Side-chain changes in a minibinder against Pseudomonas ecotin

The target is ecotin from Pseudomonas, possibly a single domain of it: MKQLATALVGALALTSLASAWAVEYRGTFKDDGRDIPVVLDIEPAAGLGDRAGKVRFNGNWKCGFDLEYSGANGQVNSYGLDGAGAGLCGQLAQGYLQSSQGGGGLQVQLFTQRNKLAYSLTLLPSGK

The starting design is a 63-residue minibinder: DEEYIKRELIRNIKGVSEVRFTKKGGISLAFYDGTLAYFKVPSTMSAEDLADKVTRRYNESQQ

Co-folded model of the target and the binder:
């Protein structure tokens, strides 16, 4: 006879290990004449459907999202924006972020849930 | 059924090379031209309605 009660063990122990290899990027974009600072953490080892980091919008937005890795096509990576989208982040709720290397940095595009491009920005690796 | 949705999306959206499903109800479309699109969809929707909704939303976004 097999024990069926093993599913409850270990769920709490694994949540912190996936973020050990995150890469941080920083930059700004304009919104209604204001600079909005952005911090983006990407976990390049994340698999399809896994949590892959977070994006934070500072300045007068003061909100952000967790990222769900949603696949790649060539050098482009896509991440679902996970979260309710408080305040000014609401326009990006249920949307997604795409990234690619180029132009001396990380090119980032933010899309609404209706697949409309809302913002384009260039982010630079931080800690250089 | 993921296979039904996949066939319908490839049939009805021009240039789709791959359809992927995520654990949290997301659908990712990869295109032969190197672009991507992503859709988060309700878990309560039928496979037929879901394929139709994704097709309409993608095509509208291209106008």
């Amino acid at each position: 006879m097999k024990q069926l009660a093993t599913a409850l063990v270990g769920a709490l122990a694994l949540t912190s290990l996936a973020s050990a290899w995150a890469v941080e990027y920083r930059g700004t974009f304009k919104d209604d004449g204001r600079d909005i600072p952005v911090v983006l953490d990407i976990e390049p080892a994340a698999g399809l459907g896994d949590r892959a980091g977070k994006v934070r919008f500072n300045g007068n937005w003061k909100c952000g999202f967790d990222l769900e890795y949603s696949g790649a096509n060539g050098q482009v990576n896509s991440y679902g924006l996970d979260g309710a989208g408080a305040g000014l982040c609401g326009q990006l709720a249920q949307g997604y972020l795409q990234s690619s290397q180029g132009g001396g940095g990380l090119q980032v595009q933010l899309f609404t849930q209706r697949n409309k491009l809302a913002y384009s920005l260039t982010l630079l690796p931080s800690g250089k | 059924d993921e296979e039904y949705i996949k066939r319908e999306l490839i049939r009805n959206i021009k240039g789709v090379s791959e359809v992927r499903f995520t654990k949290k109800g997301g659908i990712s479309l990869a295109f032969y031209d190197g672009t991507l699109a992503y859709f988060k969809v309700p878990s309560t929707m039928s496979a037929e309605d879901l394929a139709d909704k994704v097709t309409r939303r993608y095509n509208e976004s291209q106008q």

The site lies mostly on ecotin's strands, taking in Glu68 to Asn73, Val76, Ser78, Gly80, Asp82, Tyr96 and Gln98. Loops add Leu48, Gly49, Gln94, Gly95 and Gln113 to Lys116. The binder meets this surface with three strands, a loop and its second helix. All structures and binding outcomes here are computed predictions, not measurements. Each candidate makes one change to the best design so far, called the reference, and is compared with it.

The first candidate, Thr35Lys in the binder's third strand, has far lower predicted affinity. Thr35 makes a backbone hydrogen bond to ecotin's Asn73, and with lysine the binder cannot be placed reliably. Lysine has the same backbone groups, so the cause may be indirect: threonine's branched side chain favors a strand conformation and could help hold that bond in position.

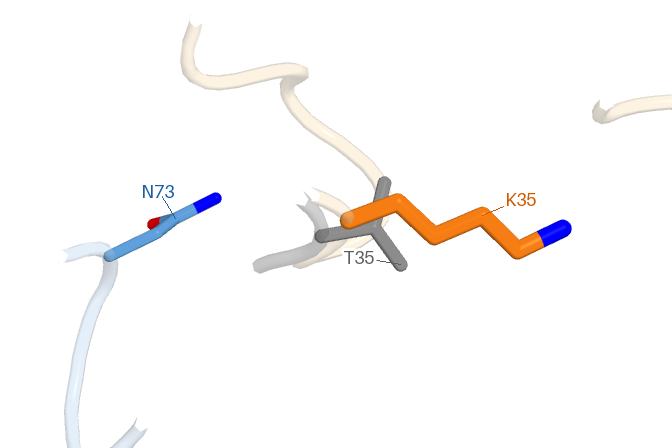
Thr35Lys is shown with ecotin's Asn73, with the old side chain in gray, the new one in orange and the target in blue. Dashes in these pictures mark polar contacts in a single prediction; the text goes by what most predictions agree on, which may be fewer bonds.

Arg20Gln, in the first strand, lowers predicted affinity. The arginine rests against ecotin's Leu48 and donates a hydrogen bond to the backbone of Ala72. Glutamine may be too short to do both, though the modelled complex is too uncertain to confirm this.

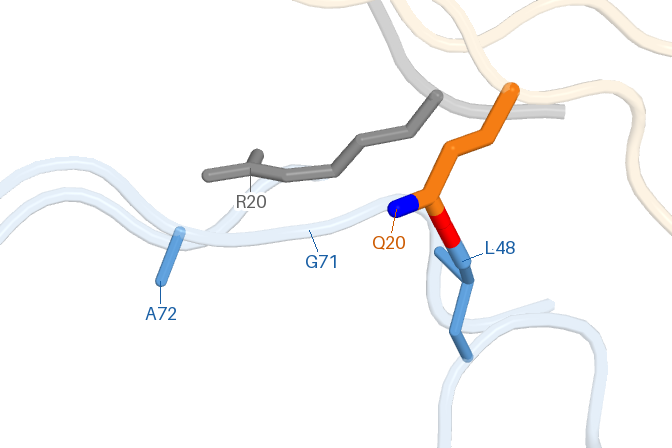
Arg20Gln is shown with ecotin's Leu48, Gly71 and Ala72.

With Lys40Glu, in the third strand, predicted affinity is lower. The lysine only grazes the target's Asp82 and Gln94, and the candidate has no dependable bound structure. One plausible cause is repulsion between the new negative charge and Asp82.

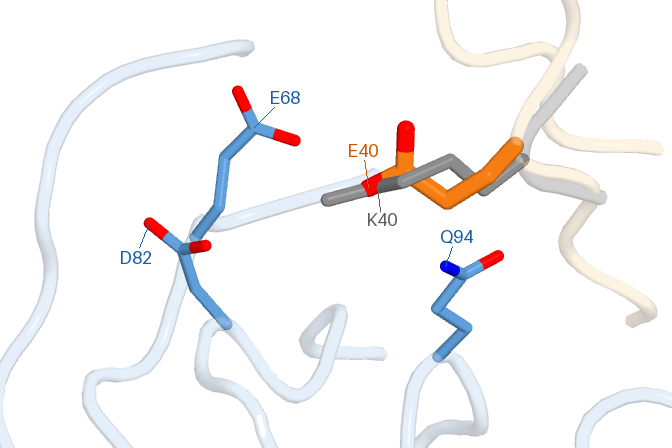
Lys40Glu is shown with ecotin's Glu68, Asp82 and Gln94.

Leu36Ile, also in the third strand, leaves predicted affinity about the same. Both residues lie against ecotin's Ala72, Asn73 and Val76 and make a backbone hydrogen bond to Gln98. Isoleucine also reaches the target's Ser78, without evident benefit, and the starting design remains the reference.

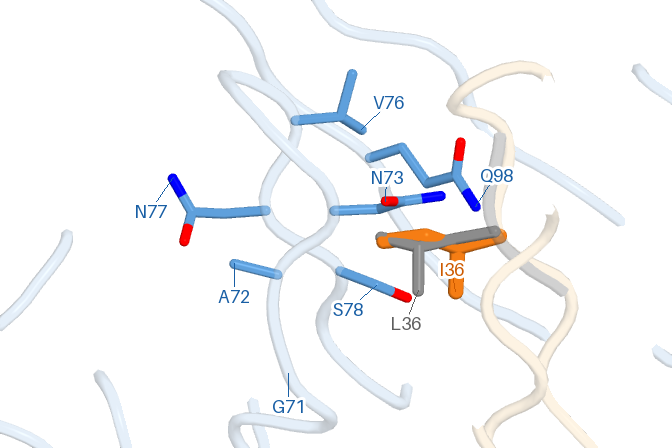
Leu36Ile is shown with ecotin residues including Ala72, Asn73, Val76, Ser78 and Gln98.

In the second helix, Ser61Asn gives lower predicted affinity. The small serine sits against ecotin's Asn115. A bulkier amide may fit poorly beside that loop, but there is no trustworthy placement of this candidate to test the idea.

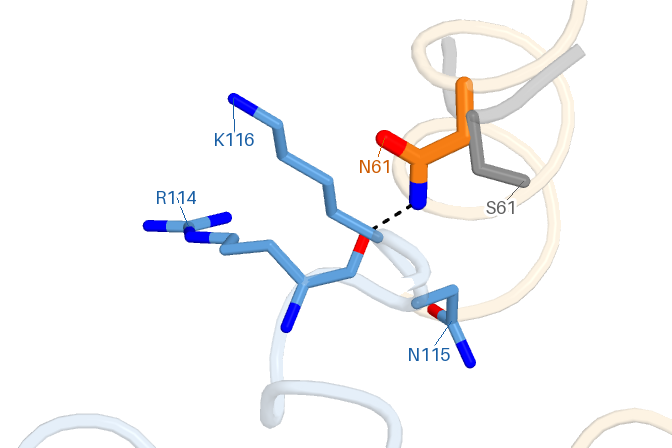
Ser61Asn is shown with ecotin's Arg114, Asn115 and Lys116.

Leu36Met raises predicted affinity and becomes the reference. Methionine keeps all of leucine's contacts and adds ecotin's Gly71 and Ser78. Its flexible, unbranched chain probably spreads more easily over these small residues. Since isoleucine also reaches Ser78, the Gly71 contact is the likelier source of the gain.

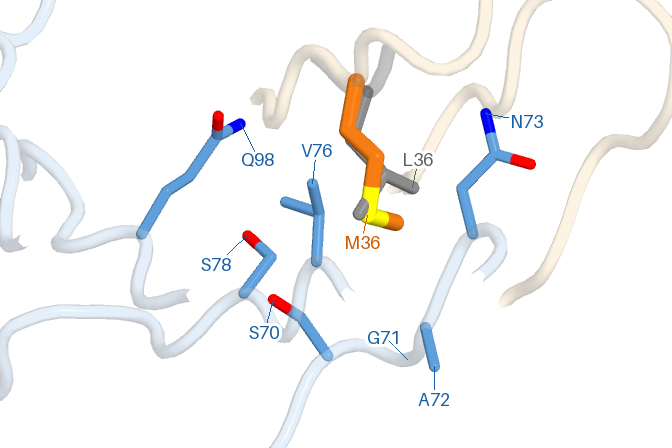
Leu36Met is shown with ecotin residues including Gly71, Ala72, Asn73, Val76 and Ser78.

Arg20Phe, made alongside Met36, has lower predicted affinity. The ring covers ecotin's Leu48, Gly71 and Ala72 but cannot supply arginine's hydrogen bond. Elsewhere, the binder's Met36 leaves the target's Gly71, and its Tyr38 loses a backbone hydrogen bond to ecotin's Asn115, which binder Arg57 now touches. The losses seem to outweigh the new packing, and arginine stays.

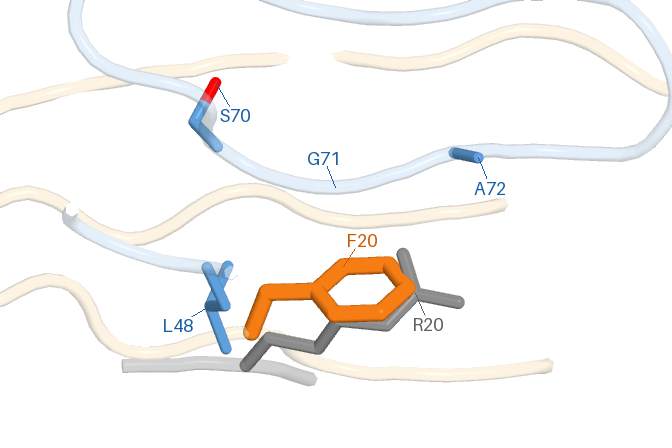
Arg20Phe is shown with ecotin's Leu48, Ser70, Gly71 and Ala72.

Ala30Asn, in the second strand, makes little difference to predicted affinity and is not kept. Asparagine retains alanine's contact with ecotin's Asn73 and adds a hydrogen bond to the backbone of Ala72. A polar group must shed water to form such a bond, which may cancel the benefit.

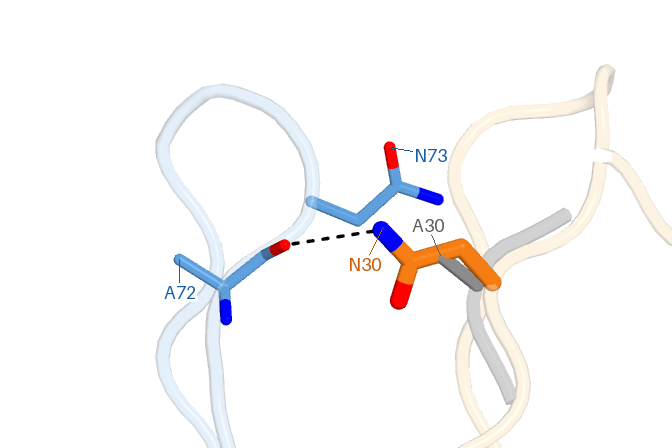
Ala30Asn is shown with ecotin's Ala72 and Asn73.

With Phe21Ile, in the first strand, predicted affinity is higher, and Ile21 joins Met36 in the reference. Either side chain only brushes ecotin's Leu48, so direct contacts do not explain the result. The binder's Arg20 gains contact with the target's Gly71, while Met36 parts from the target's Val76. Isoleucine may alter how the strand sits within the binder and presents its neighbors.

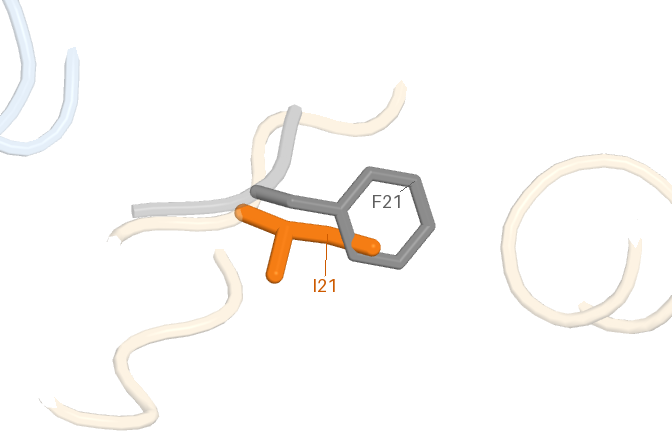
Phe21Ile is shown alone, with no ecotin residue near enough to draw.

Arg20Phe, now made beside Ile21, gives higher predicted affinity and is carried forward. As before, the ring lies on ecotin's Leu48, Gly71 and Ala72, and the binder's Met36 loses Gly71. This time binder Tyr38 keeps its backbone bond, and binder Ser28 trades packing against ecotin's Ser70 for a further hydrogen bond to it. The two Arg20Phe candidates differ only at position 21, so that neighbor decides the outcome, perhaps by letting the ring settle on this nonpolar patch without straining the rest of the interface.

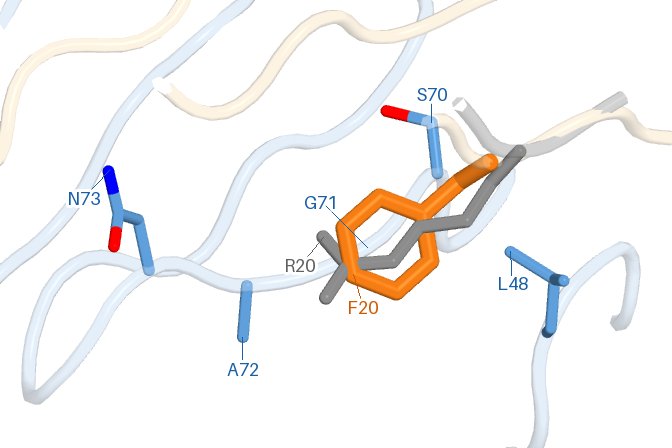
Arg20Phe is shown with ecotin's Leu48 and Ser70 to Asn73.

Ala37Met, in the third strand, leaves predicted affinity essentially level, so alanine stays. Alanine skims ecotin's Tyr96, Gln98 and Asn115, whereas methionine presses against Asn115. The binder's Met36 regains the target's Gly71, but binder residues Phe39 and Ser61 both lose Asn115. The larger side chain appears simply to exchange one set of contacts for another.

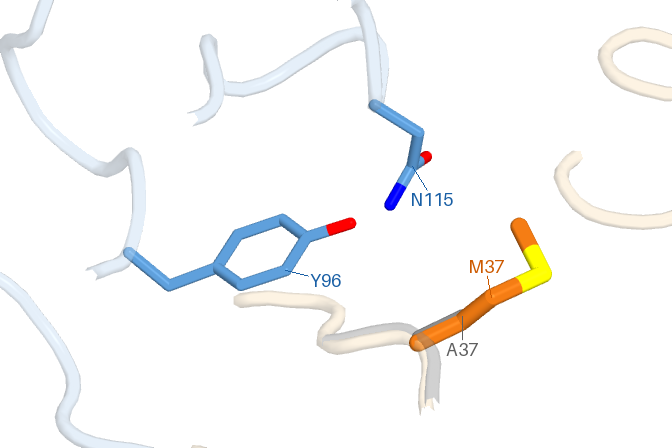
Ala37Met is shown with ecotin's Tyr96 and Asn115.

After Phe31Leu, in the second strand, predicted affinity is about unchanged, and the reference keeps Phe31. Both residues hydrogen-bond to ecotin's Asn73 through their backbone, which probably explains why another hydrophobic side chain serves equally well.

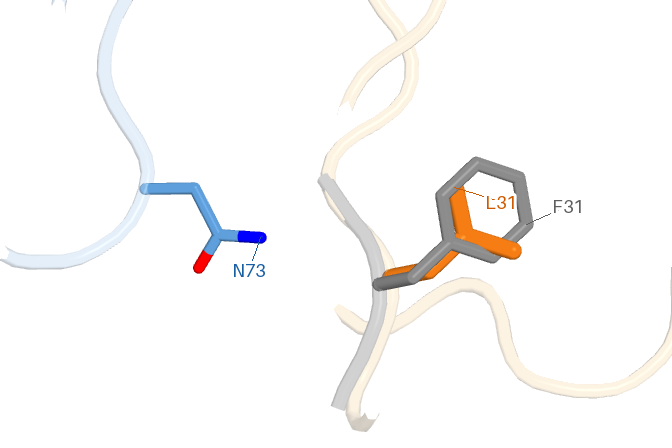
Phe31Leu is shown with ecotin's Asn73.

Phe39Val, in the third strand, lowers predicted affinity. Phenylalanine leans on ecotin's Asn115, while valine has no consistent contact with the target. Valine suits a strand, but it seems too short to reach this loop.

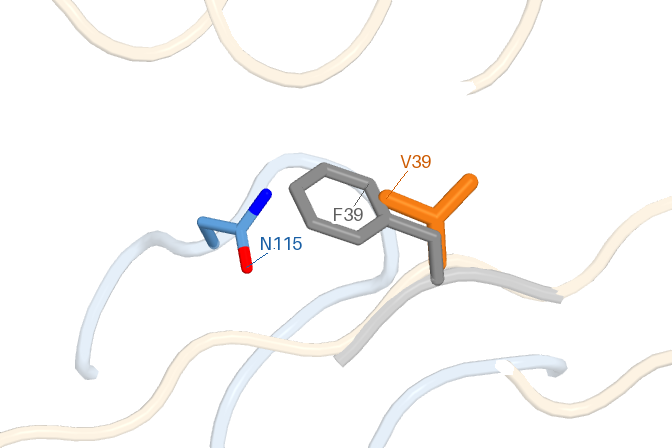
Phe39Val is shown with ecotin's Asn115.

Met36Ile roughly matches the reference in predicted affinity, and methionine is retained. Isoleucine keeps the contacts with ecotin's Ala72, Asn73, Ser78 and Gln98 and adds Val76. Methionine's earlier advantage may have faded because, in this reference, the target's Gly71 is covered by the binder's Phe20 and no longer by Met36.

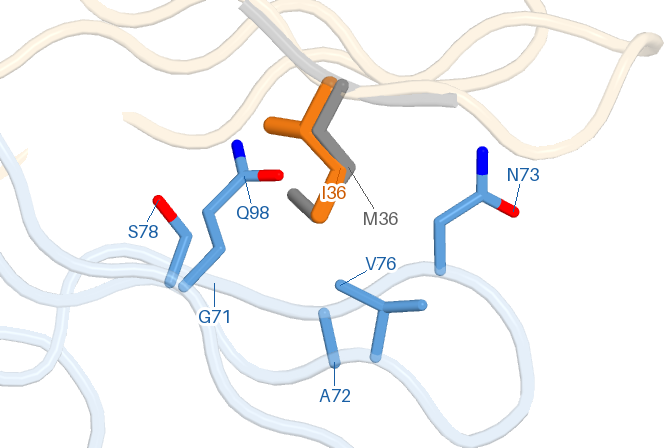
Met36Ile is shown with ecotin's Gly71, Ala72, Asn73, Val76, Ser78 and Gln98.

With Phe20Glu, predicted affinity is far lower. Glutamate still touches ecotin's Leu48 but gives up Gly71 and Ala72. The binder's Ser28 swaps its added hydrogen bond to the target's Ser70 for simple packing, and Met36 recovers the target's Val76. A carboxylate is probably a poor partner for this patch, since it is costly to remove from water and cannot donate a hydrogen bond as arginine does.

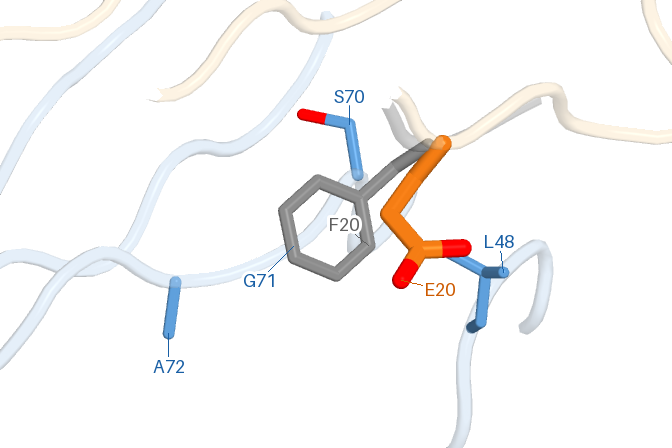
Phe20Glu is shown with ecotin's Leu48, Ser70, Gly71 and Ala72.

Ala30Asn, now made with Phe20 and Ile21 present, lowers predicted affinity. Asparagine again touches ecotin's Asn73 and bonds to the backbone of Ala72, but the binder's Phe20 loses its own contact with Ala72. The two side chains may compete for that spot, which would explain why the same change is neutral alongside Arg20.

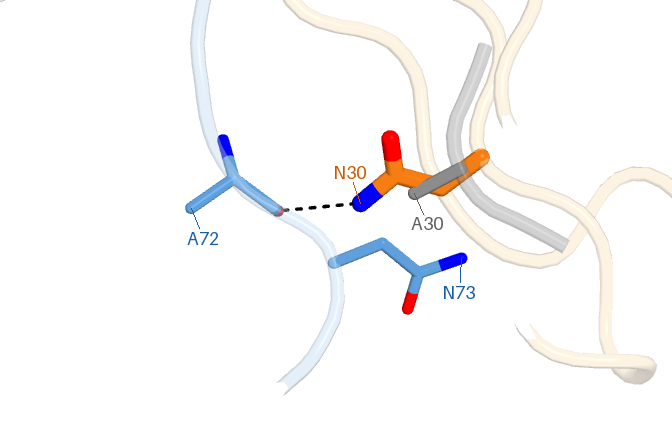
Ala30Asn is shown beside the target's Ala72 and Asn73.

The best design overall combines Leu36Met, Phe21Ile and Arg20Phe. Its predicted affinity is far higher than that of the starting design, and its interface is modelled with confidence.

Its sequence is: DEEYIKRELIRNIKGVSEVFITKKGGISLAFYDGTMAYFKVPSTMSAEDLADKVTRRYNESQQ

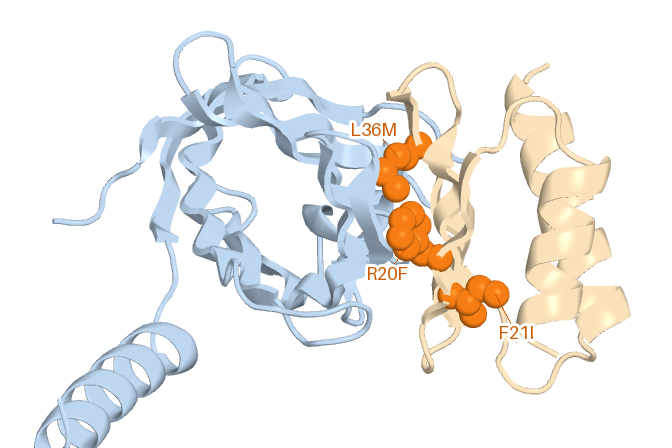
The whole final complex is shown with ecotin in pale blue, the binder in pale orange and the changed side chains Phe20, Ile21 and Met36 as orange spheres.

The predictions favor a binder that combines backbone hydrogen bonds with nonpolar cover over ecotin's small residues. Binder positions 31, 34 and 35 bond through their backbone to the target's Asn73, position 36 to Gln98 and position 38 to Asn115. The binder's Thr22 and Ser28 bond to ecotin's Glu68 and Ser70, and its Tyr38 lies on the target's Ser70, Gly80 and Tyr96. From the helix, Arg57 bonds to ecotin's Gln113 backbone and Glu60 forms a salt bridge with Arg114. No candidate varies these five binder side chains, so their importance is inferred from the modelled structure alone.

Among the binder positions tested, the predictions favor an aromatic ring at 20 over ecotin's Leu48, Gly71 and Ala72, provided that 21 is isoleucine. With phenylalanine at 21, arginine does better at 20. Position 36 suits a hydrophobic side chain, either methionine or isoleucine in the final setting. Position 39 prefers phenylalanine to the shorter valine, while 31 tolerates leucine and 37 tolerates methionine. The predictions also favor keeping threonine at 35, lysine at 40 and small residues at 30 and 61. They weigh against glutamine at 20, glutamate at 40, asparagine at 61 and asparagine at 30 beside Phe20, and most heavily against glutamate at 20 and lysine at 35.